A tyrosine stands out from one strand of a bacterial DUF503 domain-containing protein, the target of this antibody Fv. The site around it combines a second strand, bearing isoleucine and phenylalanine, with a helix that presents charged side chains. All structures and changes in binding described here come from computed interfaces, and none has been measured.

The target sequence is: MRVNCSGNPGVKNKKRKIENRMLLGICTINLYFPDSHSLKDKRSIIKSIKLRIRNNFNVSVSEINNYDLWKNTTLGIACIGNEKRYLNGVLNEVIKFIENQNKLQVINFKTTIL

The starting Fv is: VH: QVQLQESGPGLVKPSETLSLTCTVSGFSLTSYFYHWVRQAPGKGLEWLGVILDSGHPHYNTPFTSRLTISVDTSKNQFSLKLSSVTAADTAVYYCARSYSIYVDHWGQGTLVTVSS VL: EIVLTQSPDFQSVTPKEKVTITCRASQSDEQPIHWYQQKPDQSPKLLIKHTTELMSGIPSRFSGSGSGTDFTLTINSLEAEDAATYYCQQRDDFLMTFGQGTKLEIK

This is the structural model for those sequences.
């Protein structure tokens, strides 16, 4: 029986192997900026939001689509762990954090565990 | 004092077009998403569609061919038209405002009866 | 396409009892559930957002829980004024889905 840095201990029986269990939590979140009147306004808000997310959560965050829209963007958020409930919990807290920020609203989001 | 108020005829004949308007007050129309939801007598809530302040609507699949939602930001109003109505379209119609992924304010509702 | 199924459809309840209403999503997308209360002849009112967050002014006897496909609304000590129909709701993209509703009546 052996435990890797990211996995649970394994038992060698039937089709057993010792492995790292690494799960990837991904969230795509679409945002709307009601008070944005230019790409400059939007980019300033996005820069601030990304910084606050990084300061409060151990996640990767990036703008991944809709760069040219004045009032919309798409953020990608990712985190690594070894348990689905933990990853969903972290991503759900990030979504709540974003929703509570001023100057934006969440349109929708999708979460996937790989 | 956020308020949404439905208005329009309470009686519509079969095969005609149901037309309703929601007037919003106490906030800027351009800041939220606006929905129509209906409730047949004794039944549950049925989402019809949403319109963004940009004028882009999204409709529930069964209504795609009959439903038009529009917005007039100069009047602080958004509207519903449902064509080719039958008795199955008799319901209380609600306009609603969503913040993020949930509805935070509802209109009072208006009963529309489809009858000869 | 997500279908939300509530249970029970109807329940006759006694004041002071604990009441549990369930909402099951047809597939897991790890989205939160929102709960609405609709009293007779009134518009729906947002009760709980994000599965567990009570809205301002909602009595603490209400609580929400759950994850994945299974969600619960609990009323720990039912009051007569809690007689209403309760709806769960989920949003996916621009689509909004409501459960069929659970009606509570006072015995």
């Amino acid at each position: 029986m052996r435990v890797n840095c990211s996995g649970n201990p394994g038992v060698k029986n039937k089709k057993r192997k010792i492995e790292n269990r690494m799960l990837l939590g991904i969230c795509t979140i679409n945002l709307y900026f009601p008070d944005s009147h230019s790409l400059k306004d939007k980019r300033s808000i996005i820069k601030s939001i990304k910084l606050r997310i990084r300061n409060n959560f151990n996640v990767s965050v990036s703008e991944i689509n809709n760069y040219d829209l004045w009032k919309n963007t798409t953020l990608g958020i990712a985190c690594i762990g070894n348990e689905k409930r933990y990853l969903n919990g972290v991503l759900n807290e990030v979504i709540k954090f974003i929703e509570n920020q001023n100057k934006l609203q969440v349109i929708n989001f999708k979460t996937t565990i790989l | 004092q956020v308020q949404l108020q439905e208005s329009g005829p309470g009686l519509v004949k079969p095969s005609e077009t149901l037309s309703l308007t929601c007037t919003v007050s106490g906030f800027s129309l351009t800041s939220y998403f606006y929905h129509w939801v209906r409730q047949a007598p004794g039944k549950g809530l049925e989402w019809l569609g949403v319109i963004l302040d940009s004028g882009h609507p999204h409709y529930n699949t069964p209504f795609t061919s009959r439903l038009t939602i529009s917005v007039d930001t100069s009047k602080n109003q958004f509207s519903l038209k449902l064509s080719s109505v039958t008795a199955a379209d008799t319901a209380v119609y609600y306009c609603a405002r969503s913040y993020s992924i949930y509805v935070d304010h509802w209109g009072q509702g208006t009963l529309v009866t489809v009858s000869s | 396409e997500i279908v939300l199924t509530q249970s029970p459809d109807f329940q006759s309840v006694t004041p002071k009892e604990k009441v549990t209403i369930t909402c099951r999503a047809s597939q897991s997308d790890e989205q939160p559930i929102h709960w609405y209360q609709q009293k007779p002849d009134q518009s729906p009112k947002l009760l709980i957002k994000h599965t567990t967050e009570l809205m301002s002014g909602i009595p603490s006897r209400f609580s929400g829980s759950g994850s994945g496909t299974d969600f619960t609304l609990t009323i720990n000590s039912l009051e007569a004024e809690d007689a209403a129909t309760y709806y769960c709701q989920q949003r996916d993209d621009f689509l909004m889905t409501f459960g069929q509703g659970t009606k509570l009546e006072i015995k």

Numbering runs sequentially along each chain and follows no antibody scheme. Binder residues are marked VH or VL, and unmarked residues belong to the target. Each step modifies the best design so far, called the parent.

The first step combines VH Phe33Leu with VL Asp93Arg. The CDR-H1 phenylalanine rests against target Tyr32, while the CDR-L3 aspartate grazes Ile107 and Asn108. In a word, the prediction is worse, and the starting design remains the parent. The variant cannot be placed reliably on the target, so the cost of removing a ring cannot be separated from that of reversing a charge.

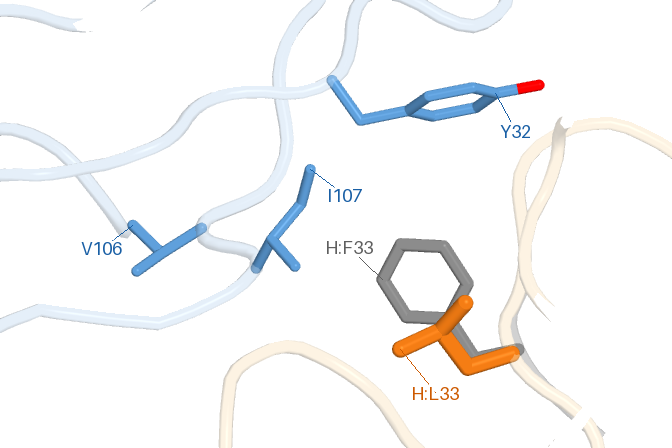
VH Phe33Leu is laid onto the parent's pose, with the old side chain in gray, the new one in orange, and target Tyr32, Val106 and Ile107 in blue. Here and below, any dashes link polar atoms that lie close in one sampled model; some don't hold up in repeat predictions, and the text doesn't count them.

VH Asp53Leu comes next, with VL Gln31Glu. The CDR-H2 aspartate lies against Tyr32 and hydrogen-bonds to it, and the CDR-L1 glutamine bonds to the backbone of Phe109. Compared with the parent, this binder shows a predicted loss of affinity and is set aside. Its binding geometry is uncertain, but either bond could suffer: a leucine side chain cannot hydrogen-bond, and glutamate lacks the amide donor of glutamine.

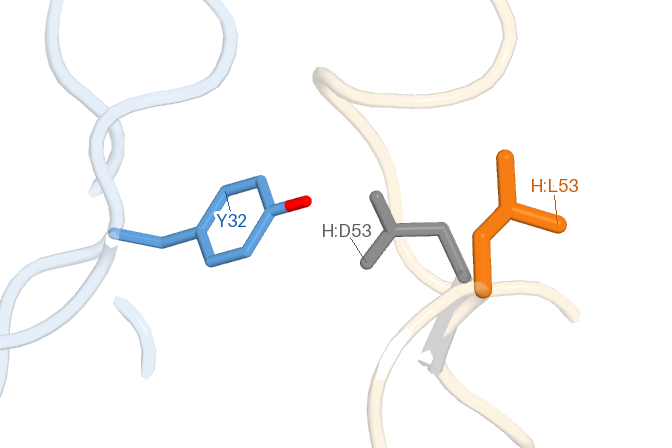
VH Asp53Leu is overlaid on the parent's pose beside target Tyr32.

VL Glu53Asp shortens a CDR-L2 side chain that makes only glancing contact with Lys96 on the target helix. When it is introduced, the modelled complex is tighter, and the variant becomes the parent. The aspartate forms a salt bridge with Lys96. Since the charge is unchanged, the gain probably comes from geometry, with the shorter, less flexible side chain holding its carboxylate where the lysine can meet it.

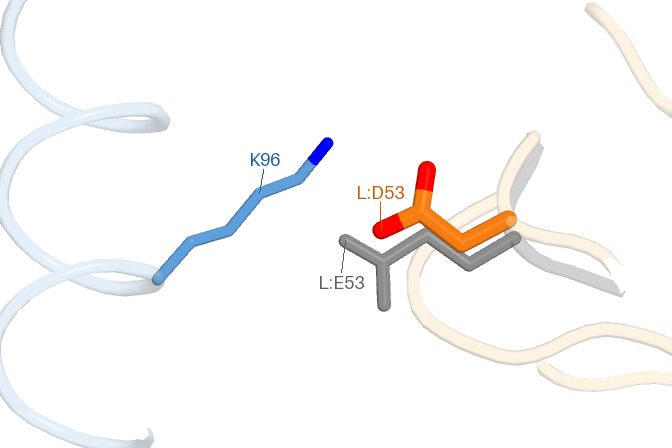
VL Glu53Asp is shown with target Lys96.

The following step pairs VH Phe33Ile with VH Ser100Tyr. The phenylalanine contacts Tyr32 and Ile107, and the CDR-H3 serine fits against Glu99 and Val106, bonding to the latter's backbone. The predicted result, put briefly, is far worse, and neither substitution is kept. No dependable pose emerges. Tyrosine may be too large for the space the serine occupies, although the branched isoleucine could also contribute.

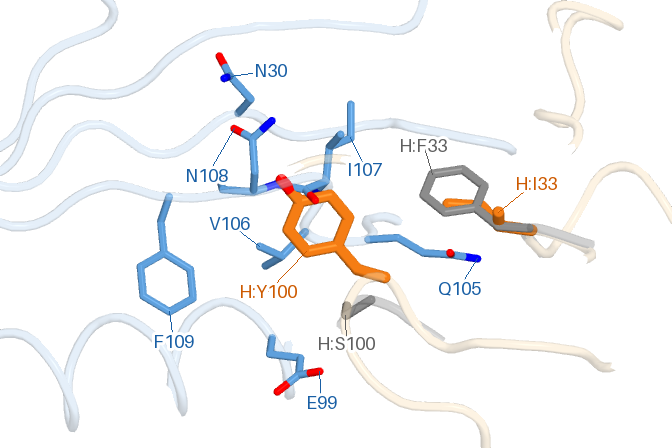
VH Ser100Tyr and VH Phe33Ile are laid onto the parent's pose near target Glu99, Gln105, Val106, Ile107 and Phe109.

VH Tyr32Leu and VH Tyr99Leu replace two of the binder's own tyrosines. The first, in CDR-H1, brushes Gln105, while the second, in CDR-H3, leans on Gln105 and hydrogen-bonds to the backbone of target Glu99. Relative to the parent, computed affinity falls, and the pair is dropped. The new contacts are unresolved, but leucine at VH position 99 has no polar group to offer the target backbone, which may account for part of the loss.

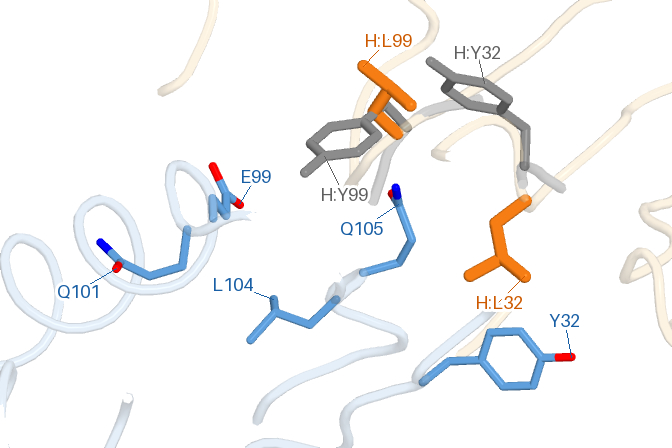
VH Tyr99Leu and VH Tyr32Leu appear with target Tyr32, Glu99, Leu104 and Gln105.

VL Gln31Ile is tried with VL Phe94Gln. The glutamine touches Phe109 as well as bonding to its backbone, and the CDR-L3 phenylalanine covers Ile107. With both in place, the complex is predicted to be much weaker, so the parent stands. The model settles on no clear arrangement. Plausibly the pair removes a hydrogen bond at one position and hydrophobic packing at the other.

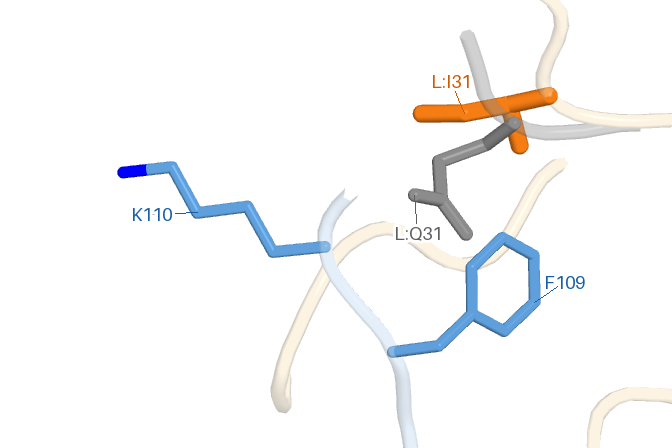
VL Gln31Ile is shown beside target Phe109 and Lys110.

VH Ile101Thr and VL Gln31Leu alter two neighbours of Phe109, the CDR-H3 isoleucine that presses against it and the glutamine that bonds to its backbone. The one-word prediction is worse, and both are discarded. Without a trustworthy structure, the explanation rests on chemistry: threonine offers less nonpolar surface, and leucine cannot replace the amide's hydrogen bond.

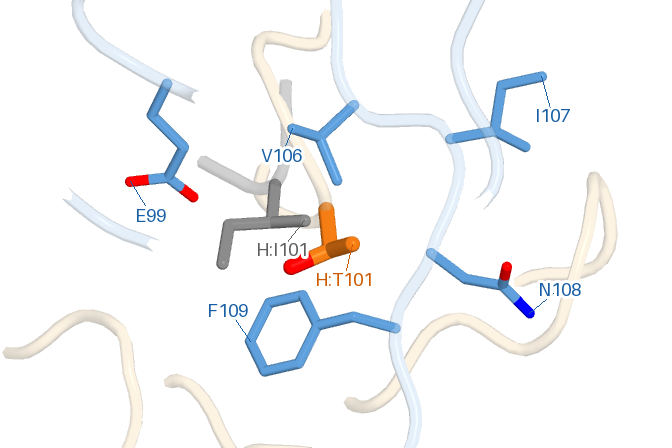
VH Ile101Thr is drawn among target Glu99, Val106, Ile107 and Phe109.

VL Glu30Asn and VL Asp93Gly remove two negative charges. The CDR-L1 glutamate lies against Thr111, and in this parent the aspartate hydrogen-bonds to Asn108. Against the parent, the binder shows essentially no change in predicted affinity and is not carried forward. Asparagine keeps the Thr111 contact and adds a bond to its backbone, glycine scarcely reaches Ile107 and Asn108, and VH Tyr99 gains contact with Glu99. The gains and losses may simply cancel.

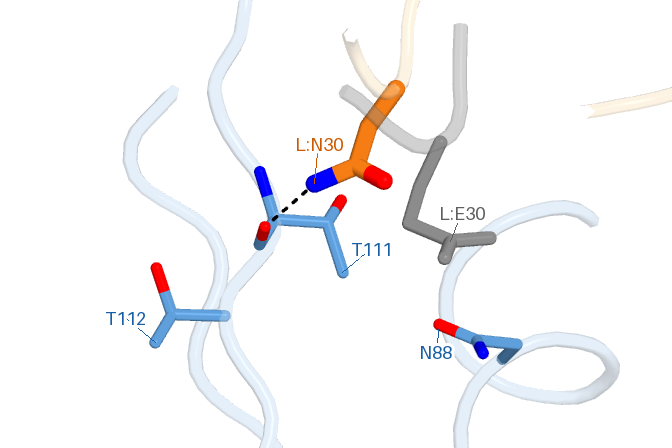
VL Glu30Asn is shown with target Asn88, Thr111 and Thr112.

VL Asp53Tyr replaces the aspartate that forms the salt bridge with Lys96. Once it is introduced, the computed complex is far weaker, and the aspartate stays. The variant has no well-defined pose. A bulky, neutral ring cannot keep the ion pair, which supports the inference that this position needs a short, well-placed acid.

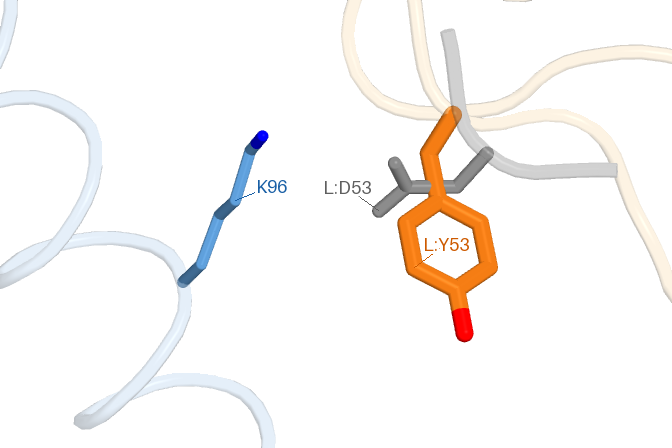
VL Asp53Tyr is shown with target Lys96.

VH Tyr99Arg changes the CDR-H3 residue that rests on Gln105 and bonds to the backbone of Glu99. Summed up in a word, the prediction is better, and this becomes the parent. Arginine keeps the Gln105 contact, hydrogen-bonds to the Leu104 backbone and pairs its own backbone with that of Val106. VH Ser100 gives up its hold on Val106, while VH Tyr102 gains a bond to Glu99. The long hydrogen-bond donor appears to let the loop sit more favorably along the target strand.

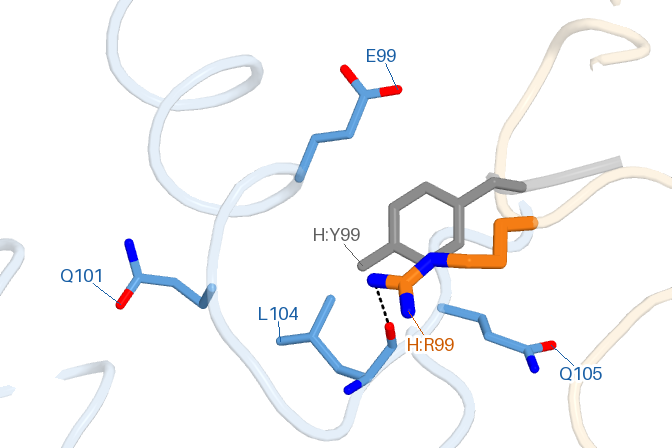
VH Tyr99Arg appears with target Glu99, Gln101, Leu104 and Gln105.

VH Ser31Arg is combined with VL Asp53Gly. The CDR-H1 serine bonds through its backbone to Gln105, and the aspartate pairs with Lys96. In comparison with the parent, the binder shows a large predicted loss of affinity and is rejected. Its placement is uncertain. Removal of the salt bridge is a likely cause, though the added bulk and charge of arginine may share responsibility.

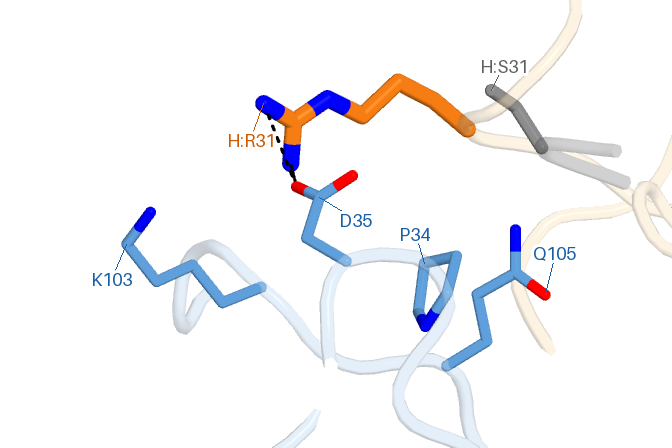
VH Ser31Arg is drawn near target Pro34, Asp35, Lys103 and Gln105.

VH Ser31Asp is combined with VL Arg91His. The serine again starts from its main-chain bond to Gln105, and the CDR-L3 arginine bonds to the backbone of Ile107. When the two are introduced, the predicted complex is tighter, and both are carried forward. Aspartate preserves the Gln105 bond but sits near the like-charged target Asp35, and histidine only skims Ile107 and Asn108. These contacts do not explain the gain, and neither substitution can be credited alone.

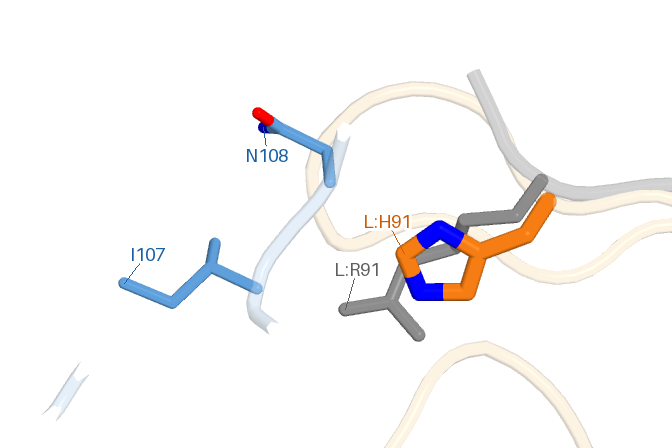
VL Arg91His is shown beside target Ile107 and Asn108.

VH Ser54Ala and VL Ile33Val trim two side chains. The CDR-H2 serine just reaches Tyr32, and the CDR-L1 isoleucine has no persistent contact with the target. The computed verdict, in a word, is better, and the variant becomes the parent. Neither new residue engages the target steadily, and VH Leu52 loses its packing against Tyr32. An effect on loop conformation is conceivable, but the contacts offer no explanation.

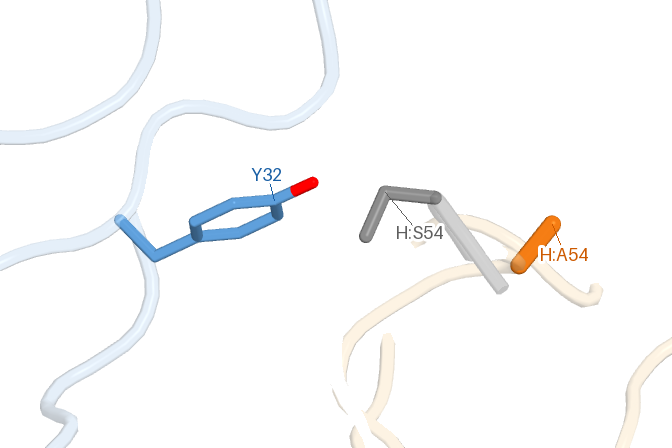
VH Ser54Ala is shown with target Tyr32.

VH Phe33Leu returns, now with VH Ser100Thr. In this parent the phenylalanine contacts Tyr32, Gln105 and Ile107, and the serine touches and hydrogen-bonds to Glu99. Set against the parent, the binder loses a great deal of predicted affinity, and the pair is dropped. No reliable complex is obtained. Even threonine's extra methyl group may crowd CDR-H3, as tyrosine might have, but neither step isolates that position.

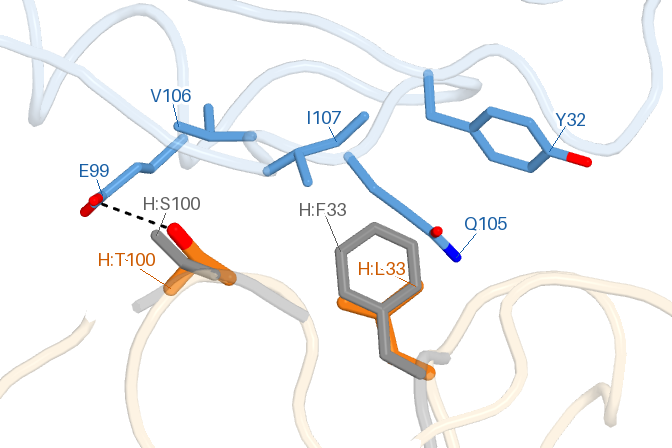
VH Phe33Leu and VH Ser100Thr appear with target Tyr32, Glu99, Gln105, Val106 and Ile107.

VL Glu30Asn is next paired with VL His91Lys. The glutamate now forms a salt bridge with Lys84, bonds to Asn88 and touches Thr111, while the histidine rests on Asn108. With these substitutions the modelled complex is weaker, and the parent is retained. Asparagine stays against Thr111 and bonds to its backbone, lysine bonds to the Ile107 backbone, and VH Ser100 loses its bond to Glu99. The glutamate has more to lose than when it was first replaced, which may explain the different outcome, although the lysine could also matter.

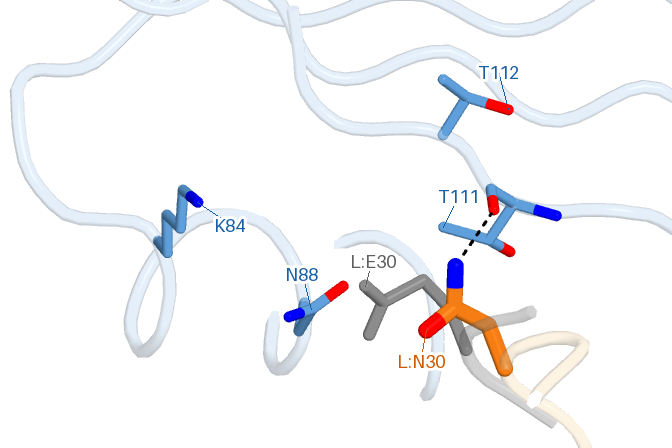
VL Glu30Asn is drawn with target Lys84, Asn88, Thr111 and Thr112.

VH Phe33Leu is then paired with VH Leu52Ile. The phenylalanine spans Tyr32, Gln105 and Ile107, whereas the CDR-H2 leucine lightly touches Tyr32 and Ile107. In a word, the prediction is better, and both enter the parent. VH Leu33 keeps only the Ile107 contact, but VH Ile52 settles against both Tyr32 and Ile107, and VL His91 gains packing with Phe109 and a bond to its backbone. Since VH Phe33Leu fares poorly with two other partners, the isoleucine probably compensates for the missing ring.

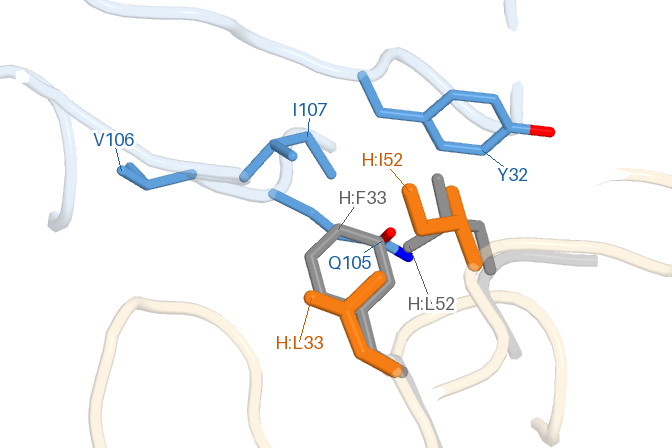
VH Phe33Leu and VH Leu52Ile appear with target Tyr32, Gln105, Val106 and Ile107.

VL Asp93Glu lengthens a residue that bonds to Asn108 through both backbone and side chain. Compared with the parent, predicted affinity is about the same, so the aspartate remains. Glutamate keeps only the bond made by its backbone, suggesting that the side-chain bond contributes little.

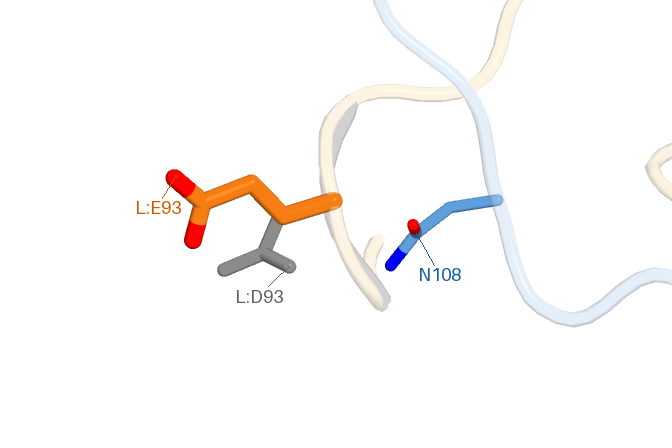
VL Asp93Glu is shown beside target Asn108.

VH Arg99Ile replaces the residue that bonds to the backbones of Glu99, Leu104 and Val106. When it is introduced, the complex is predicted to be far weaker, and arginine is retained. Isoleucine merely brushes Gln105. VH Tyr102 loses its packing against Glu99, VL His91 loses its bond to Phe109, VH Thr30 shifts its backbone bond from Gln105 to Tyr32, and VH Ser100 regains contact with Val106. A short, nonpolar side chain cannot reproduce arginine's bonds, and their loss seems to unsettle the wider interface.

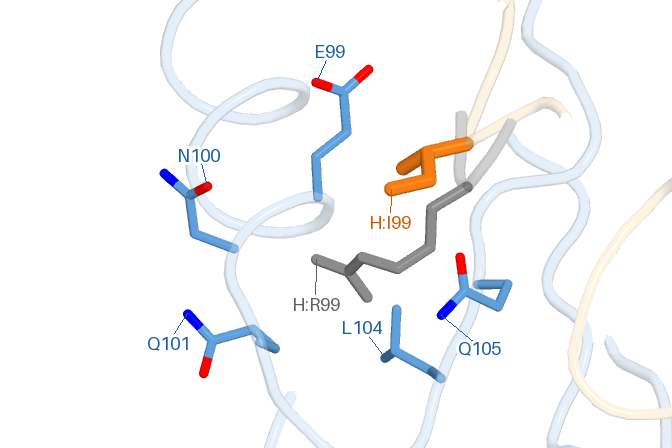
VH Arg99Ile is drawn among target Glu99, Asn100, Gln101, Leu104 and Gln105.

The best design overall carries Ser31Asp, Phe33Leu, Leu52Ile, Ser54Ala and Tyr99Arg in VH, and Ile33Val, Glu53Asp and Arg91His in VL. It is predicted to bind far better than the starting Fv, and its interface is modelled with confidence.

Its sequence is: VH: QVQLQESGPGLVKPSETLSLTCTVSGFSLTDYLYHWVRQAPGKGLEWLGVIIDAGHPHYNTPFTSRLTISVDTSKNQFSLKLSSVTAADTAVYYCARSRSIYVDHWGQGTLVTVSS VL: EIVLTQSPDFQSVTPKEKVTITCRASQSDEQPVHWYQQKPDQSPKLLIKHTTDLMSGIPSRFSGSGSGTDFTLTINSLEAEDAATYYCQQHDDFLMTFGQGTKLEIK

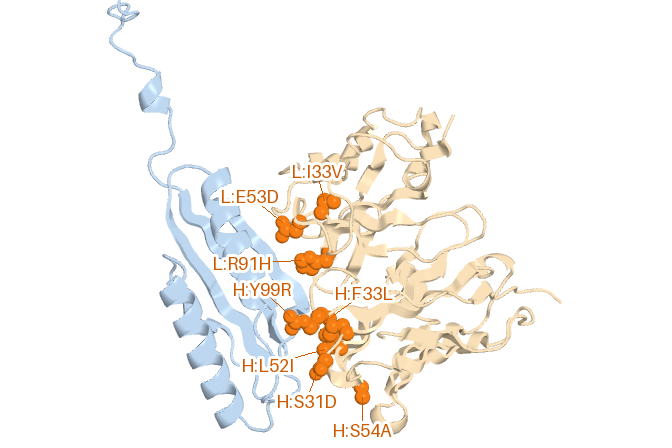
The final complex shows the target in pale blue and the binder in pale orange, with side chains that differ from the start as orange spheres.

Against this target, the predictions favor a binder that hydrogen-bonds to the backbone from Leu104 to Phe109, covers the nearby hydrophobic side chains and meets the helical lysines with acids. The clearest preferences, each supported by single substitutions, are a long hydrogen-bond donor, arginine, at VH position 99 and a short acid, aspartate, at VL position 53 opposite Lys96.

Paired substitutions give more tentative support to the rest. The models favor nonpolar packing by VH Leu33 together with VH Ile52 around Tyr32 and Ile107, by VL Phe94 on Ile107 and by VH Ile101 on Phe109. They also favor polar partners in VH Asp53 for Tyr32, VL Gln31 and VL His91 for the Phe109 backbone, and VL Glu30 for Lys84 and Asn88, while VL position 93 accepts either acid. They argue against aliphatic residues at VH position 99 or VL position 31, against removing the charge at VL position 53, and, less certainly, against enlarging VH Ser100 or shrinking VH Phe33 without a neighbour to take over its packing.